How does an antibody grip a surface where greasy leucines lie among charged and polar side chains? It has to cover the hydrocarbon while leaving the polar groups with partners or with water. That is the problem posed by this largely helical site on DSZ28_01075, a UPF0235 protein from Gammaproteobacteria.

Target sequence: MTSLRIKVVPGASRSEIAGWLNDRLKVRVAAVPENGKANRAVEDLLSKALGISSRQVHITAGTQSPRKTVEIEGLSLLDIKNQLGANNT

Starting antibody Fv, heavy and light variable domains: VH: EVQLVQSGAEVKKPGDSLKISCKGSGYGSRKILIGWVRQKPGKGLEWMGIIAIGISHARYSPSSLGQVSISVDKSISTAYLQWSSLKASDTAMYYCARYTIRYSRYYYTLVLEYWGQGTLVTVSS VL: QSVLTQPPSVSAAPGQKVTISCSGSNSNIDDLVISWYQQLPETAPKLLIYEYNKRPSGIPDRFSGSKSGTSATLGITGLQTGDEADYYCGTDDDKDNETVFGTGTKVTVL

Predicted complex (target, then binder):
Amino acid sequence: MTSLRIKVVPGASRSEIAGWLNDRLKVRVAAVPENGKANRAVEDLLSKALGISSRQVHITAGTQSPRKTVEIEGLSLLDIKNQLGANNT
Amino acid sequence: EVQLVQSGAEVKKPGDSLKISCKGSGYGSRKILIGWVRQKPGKGLEWMGIIAIGISHARYSPSSLGQVSISVDKSISTAYLQWSSLKASDTAMYYCARYTIRYSRYYYTLVLEYWGQGTLVTVSS
Amino acid sequence: QSVLTQPPSVSAAPGQKVTISCSGSNSNIDDLVISWYQQLPETAPKLLIYEYNKRPSGIPDRFSGSKSGTSATLGITGLQTGDEADYYCGTDDDKDNETVFGTGTKVTVL
Repeated sequence: MTSLRIKVVPGASRSEIAGWLNDRLKVRVAAVPENGKANRAVEDLLSKALGISSRQVHITAGTQSPRKTVEIEGLSLLDIKNQLGANNT
Repeated sequence: EVQLVQSGAEVKKPGDSLKISCKGSGYGSRKILIGWVRQKPGKGLEWMGIIAIGISHARYSPSSLGQVSISVDKSISTAYLQWSSLKASDTAMYYCARYTIRYSRYYYTLVLEYWGQGTLVTVSS
Repeated sequence: QSVLTQPPSVSAAPGQKVTISCSGSNSNIDDLVISWYQQLPETAPKLLIYEYNKRPSGIPDRFSGSKSGTSATLGITGLQTGDEADYYCGTDDDKDNETVFGTGTKVTVL
């Protein structure tokens, strides 16, 4: 299990992986009204961008906060950074 | 512009090994997801697996798991499909394709937007 | 495991309309985001429709898509001989991010 710190930026026109600020990944979502749906959207986006099952991606802290912790099974932090890039390029 | 170029057609015998390639051009990022799709003669499209080029992490369909290997050489943006021992039933057209993540209102969808030209593999005695 | 079922074939004369259905065997299609692929003879597949009803650049508006709680549908109006091809619906599953294709439909122009 790898802990990934993220910041969710709500109200985006589209969802995307928006790059890194230090060790925290910025994730833009087209916000839905319910926190449960927004959290599921974040997990879904990350699983697709990493090419892994959604069962491997879980928000474990900050469920009602823009600053969240995500547990990722089966990938190291280096793997995640290599796949998602160091910047939003 | 995204372009996927696959290796040439292969004629093989049962028991032979084989590695076919899919080179991406027009992209310089490690954010690429490549899928492999098989089409047996006269049959439909069958998804075989996906690989994230940036991390060399492959996932397989149930029918492909343990039967074929998907790999990548990140330095040349090339994905591979490999058999250790071909069977006659492996005779098929093999496509690589690049995924795009498309936003739907409520879900994200992986769509195979860019396709290679295909590699015909014929396995006969 | 979801299976996407399509009619094996449809046919019509030039200028007419055909429709192709895509239905799931185990769940409502409304839970899946459906794309459509065209495979012209002896060519690689091409993305034709994504997100049920959206066309990539270069796809003419005589290709259309829709959905209901039981199926997704591809429509082709003004049928031309160049539309004679195999058509596949496709989606990813809701858990494992695996691609699933439909059984395929051959369109014949009479």

All structures and effects here are computed, with none measured by experiment. Numbering runs sequentially along each chain. Each design is made from, and compared with, the best one so far, called the template.

Is heavy G54R, in CDR-H2, predicted to lose or gain affinity?

Result: It loses a great deal. The backbone of heavy G54 hydrogen-bonds to target Q83, and with arginine there, no reliable complex emerges. A long side chain may not fit where the backbone comes so close. The template stays.

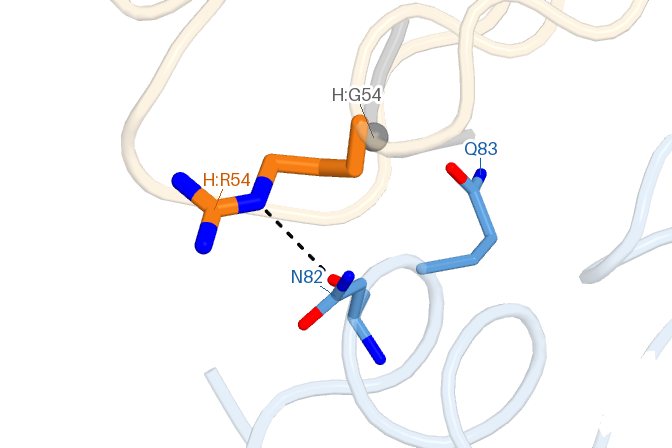
Heavy G54R beside target N82 and Q83, with the old side chain gray, the new one orange and target residues blue. Dashes in these pictures mark polar contacts in a single prediction; only those that persist from model to model count as bonds in the text.

Does heavy A52T/R59K/Y107S help or hurt predicted binding?

Result: It hurts badly. In the template, heavy A52 rests against target Q83 and heavy R59 against target I52, while heavy Y107 grazes target D44. The variant has no trustworthy placement, and we cannot blame any one substitution. None is kept.

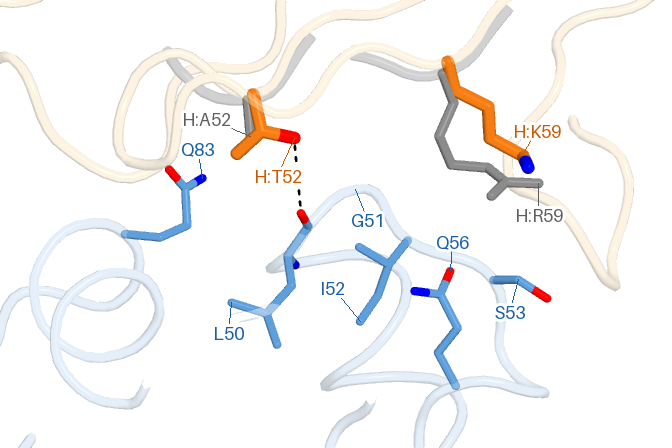
Heavy A52T/R59K with target G51, I52, S53 and Q83.

How would you rate heavy Y108I, in CDR-H3: helpful, harmful or neutral?

Result: Helpful in the model, and this design becomes the template. Tyrosine touches target S15, A41, D44, L45 and K48, hydrogen-bonding to S15 and, through its backbone, to D44 and K48. Isoleucine gives up those bonds and simply nestles against target S15, L45 and K48. Meanwhile heavy L33 gains contact with target G51 and heavy Y103 with target S15 and E16, though heavy I101 leaves target K48. A compact aliphatic group probably suits the leucine and the lysine's hydrocarbon stem, letting neighboring loops settle.

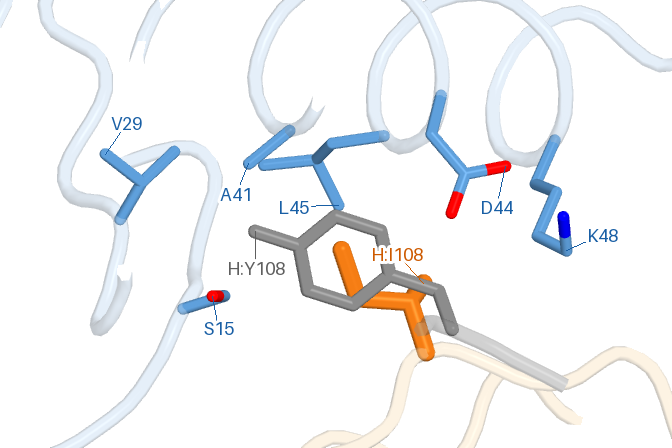
Heavy Y108I among target S15, A41, D44, L45 and K48.

What is the expected effect of light K95Y, in CDR-L3?

Result: It is expected to diminish binding sharply, so lysine stays. Both residues make backbone hydrogen bonds to target S53 and S54 and lie against target R55. Heavy Y103 loses its contact with target E16, but the contacts hardly explain so large a drop.

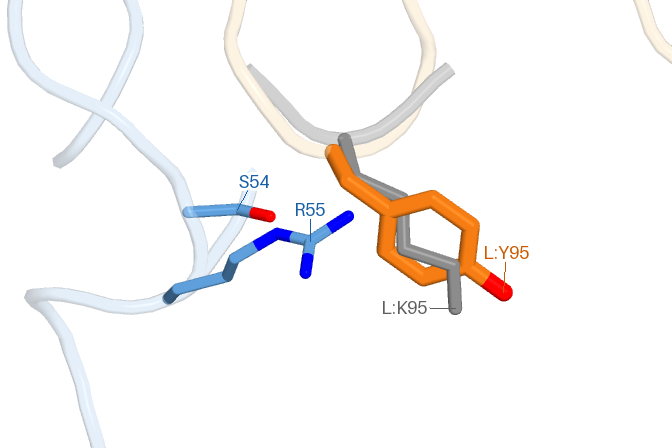
Light K95Y next to target S54 and R55.

What does heavy Y103H/L110Y with light N97I do to the modelled strength of the complex?

Result: It weakens it greatly, leaving no credible pose, and the template stands. Heavy Y103 ordinarily touches target S15, E16 and L45, and heavy L110 leans on target K48. Light N97 hydrogen-bonds to target S47, K48 and the I52 backbone. An isoleucine side chain cannot make such bonds, but the other substitutions may matter as much.

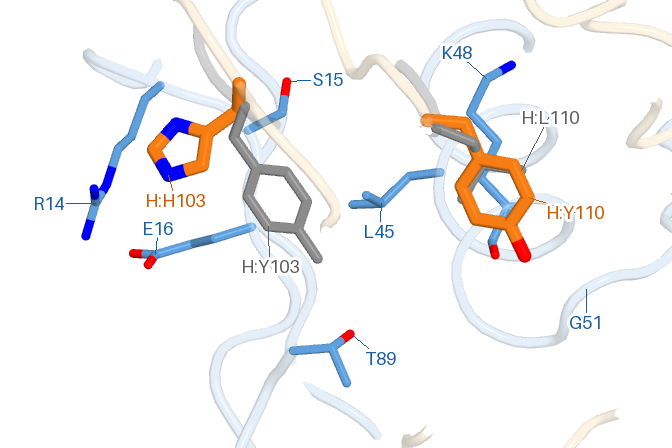
Heavy Y103H/L110Y, laid onto the earlier design's pose, with target S15, E16, L45 and K48.

Is the interaction likely to be reinforced by heavy L33H, in CDR-H1?

Result: No, it is predicted to be severely undermined. Leucine lies over target G51, whereas the histidine variant finds no dependable binding position. Glycine offers only backbone to rest on, which may suit a nonpolar side chain better than a polar ring. Leucine remains.

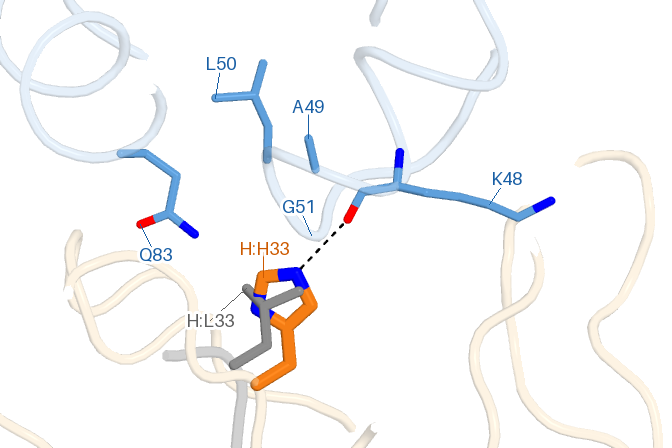
Heavy L33H near target A49, L50 and G51.

Would you expect heavy H57F, in CDR-H2, to lose or gain affinity?

Result: Neither, since predicted affinity is about the same. Both rings sit against target L75, suggesting that either covers it adequately. The template keeps histidine.

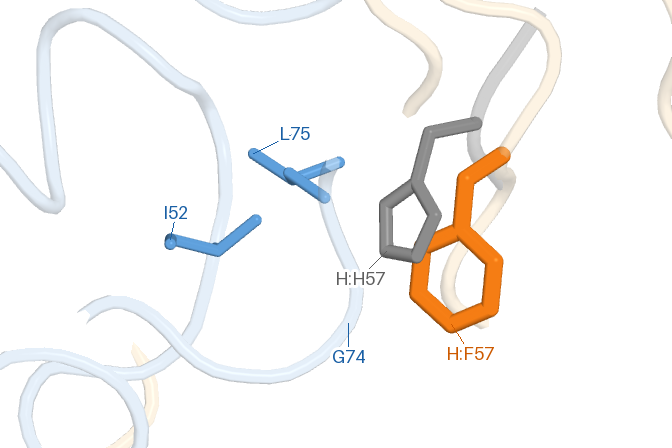
Heavy H57F with target I52, G74 and L75.

Does heavy R59G/T109V/L110V help or hurt?

Result: It hurts computed binding heavily and is set aside. Heavy R59 touches target I52 and hydrogen-bonds to the target G51 backbone, while heavy L110 meets target K48 and heavy T109 just brushes it. No convincing complex survives. Losing arginine's reach could contribute, but its effect is not isolated.

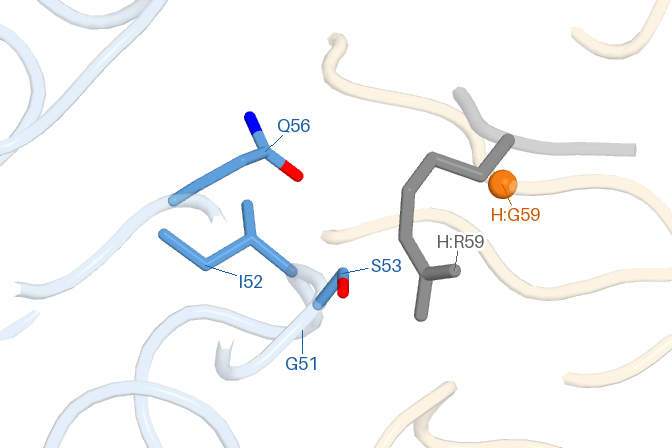
Heavy R59G beside target G51, I52, S53 and Q56.

Where would you place heavy I55S, in CDR-H2: helpful, harmful or neutral?

Result: Helpful, by prediction, and it enters the template. Isoleucine spans target L75, D79 and Q83. Serine keeps the D79 contact and makes a backbone hydrogen bond to Q83. Elsewhere the heavy I108 backbone gains a bond to target K48, while light N97 loses one to the same residue. A small polar group plausibly fits beside the aspartate more comfortably than a bulky, greasy one.

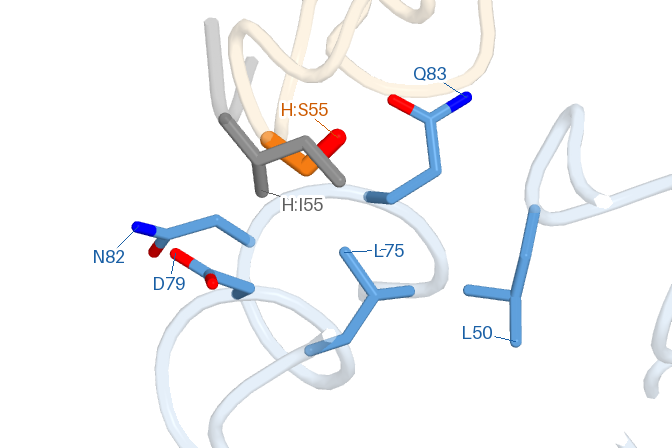
Heavy I55S with target L75, D79, N82 and Q83.

In short, what should heavy K31S/T109S with light D94G do to binding?

Result: It is expected to enhance binding, and all three substitutions are carried forward. Heavy K31 touches target L84 and hydrogen-bonds to target Q83 and the N87 backbone. Serine instead pairs backbone to backbone with Q83, while heavy I32 adds a backbone bond to Q83 and heavy R30 takes over the L84 contact. Light N97 regains its bond to target K48, though the backbone bonds from heavy S55 and I108 disappear.

Heavy 109 and light 94 only skim the target before and after. A better seating of CDR-H1 may explain the gain, but no single substitution can claim it.

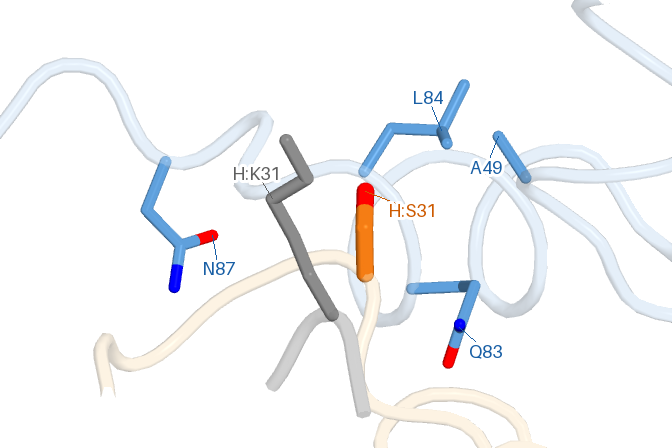
Heavy K31S near target Q83, L84 and N87.

What does heavy S55K do to the predicted strength of the complex?

Result: It weakens it drastically, so serine stays. You might expect lysine to turn serine's contact with target D79 into a salt bridge, yet no reliable pose forms. Since serine also outperforms isoleucine, small size seems to matter more here than opposite charge.

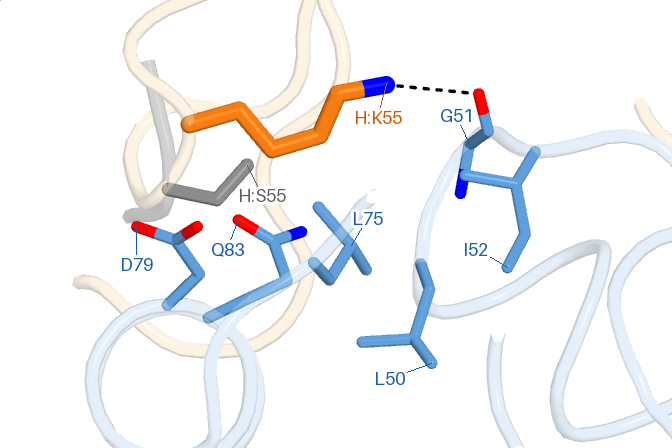
Heavy S55K with target L75, D79 and Q83.

Is heavy G54S likely to reinforce the interaction?

Result: No, predicted binding is much poorer, and glycine is retained. Serine preserves the backbone bond to target Q83 and even adds contact with target N82. With arginine also faring badly, the loop may need glycine's lack of bulk or its unusual backbone freedom.

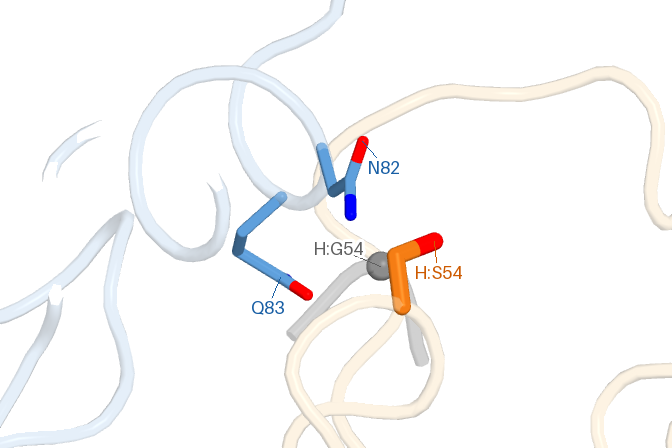
Heavy G54S against target N82 and Q83.

Does heavy L33P lose or gain affinity relative to the template?

Result: It loses much of its predicted affinity and is dropped. Leucine's contact with target G51 gives way to glancing touches on target K48, A49, G51 and Q83. Heavy S31 and I32 lose their bonds to target Q83, and heavy R30 leaves target L84. New contacts from heavy I101 to target L45, and from heavy I108 to target A41 and D44, do not compensate. Like histidine, proline seems a poor cover for this patch, and it may also distort CDR-H1.

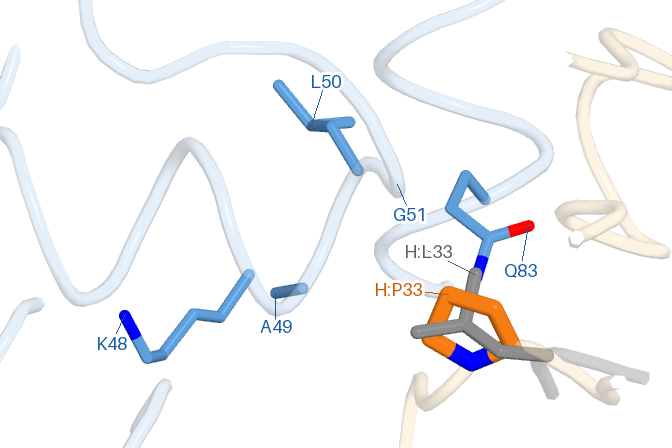
Heavy L33P with target K48, A49, G51 and Q83.

Does heavy A52S, in CDR-H2, help or hurt?

Result: It hurts modelled binding, though less severely, and alanine stays. Serine replaces alanine's simple contact with a hydrogen bond to target Q83, but heavy I32 loses its own backbone bond to that residue. The hydroxyl may disturb an arrangement that already serves the glutamine well.

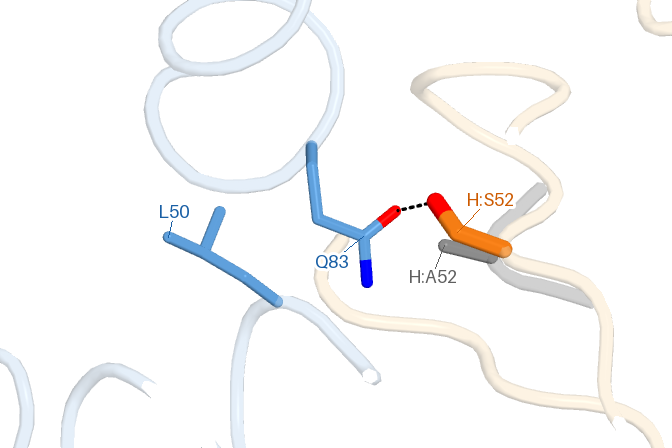
Heavy A52S beside target L50 and Q83.

How does heavy I108L rate: helpful, harmful or neutral?

Result: Neutral in the prediction, so isoleucine is kept. Leucine still covers target L45 and K48, trading target S15 for D44. Aliphatic character appears to count for more than the position of the branch.

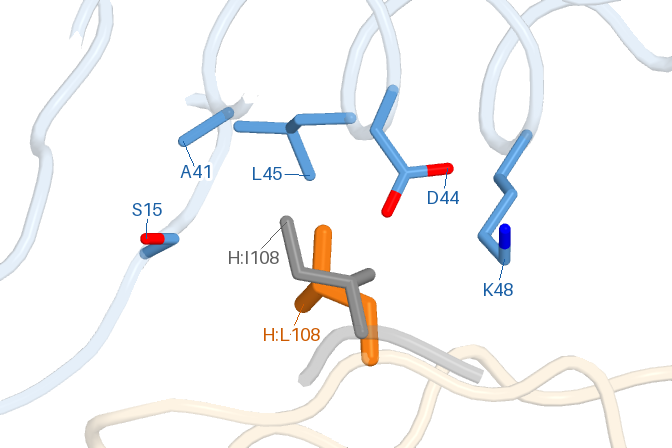
Heavy I108L among target S15, D44, L45 and K48.

The best design overall carries heavy K31S/I55S/Y108I/T109S and light D94G. Its interface is modelled with confidence, and it is predicted to bind far better than the starting antibody.

Final sequence: VH: EVQLVQSGAEVKKPGDSLKISCKGSGYGSRSILIGWVRQKPGKGLEWMGIIAIGSSHARYSPSSLGQVSISVDKSISTAYLQWSSLKASDTAMYYCARYTIRYSRYYISLVLEYWGQGTLVTVSS VL: QSVLTQPPSVSAAPGQKVTISCSGSNSNIDDLVISWYQQLPETAPKLLIYEYNKRPSGIPDRFSGSKSGTSATLGITGLQTGDEADYYCGTDDGKDNETVFGTGTKVTVL

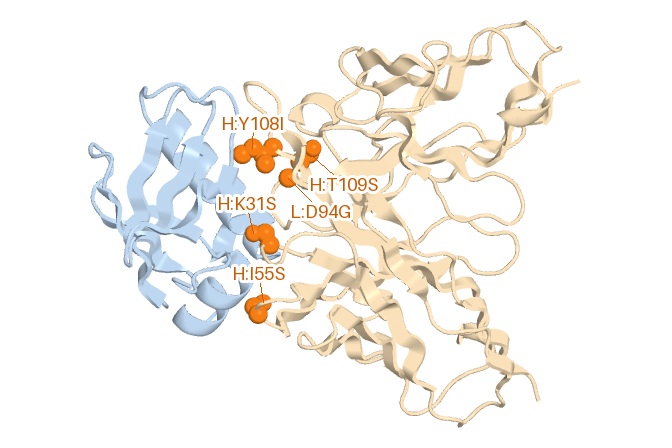
The final complex, with the target pale blue, the binder pale orange and side chains that differ from the start as orange spheres.

So what does this target want? Around target Q83, the predictions favor backbone hydrogen bonds from heavy 31, 32 and 54, with small residues nearby: alanine at heavy 52, glycine at 54 and serine at 55. They favor leucine at heavy 33 over target G51, and isoleucine or leucine at heavy 108 against target L45 and K48. Either histidine or phenylalanine serves at heavy 57.

The light chain supplies a polar grip, with K95 bonding through its backbone to target S53 and S54, D96 forming a salt bridge to target R55, and N97 bonding to target S47, K48 and I52. The last two are never tested alone, nor are heavy R59 and L110, so their individual worth is uncertain.

The predictions argue against replacing heavy G54 or L33, enlarging heavy 52 or 55, and putting tyrosine at light 95. At this site, an added hydrogen bond or an opposite charge appears to be worth less than a close, uncrowded fit.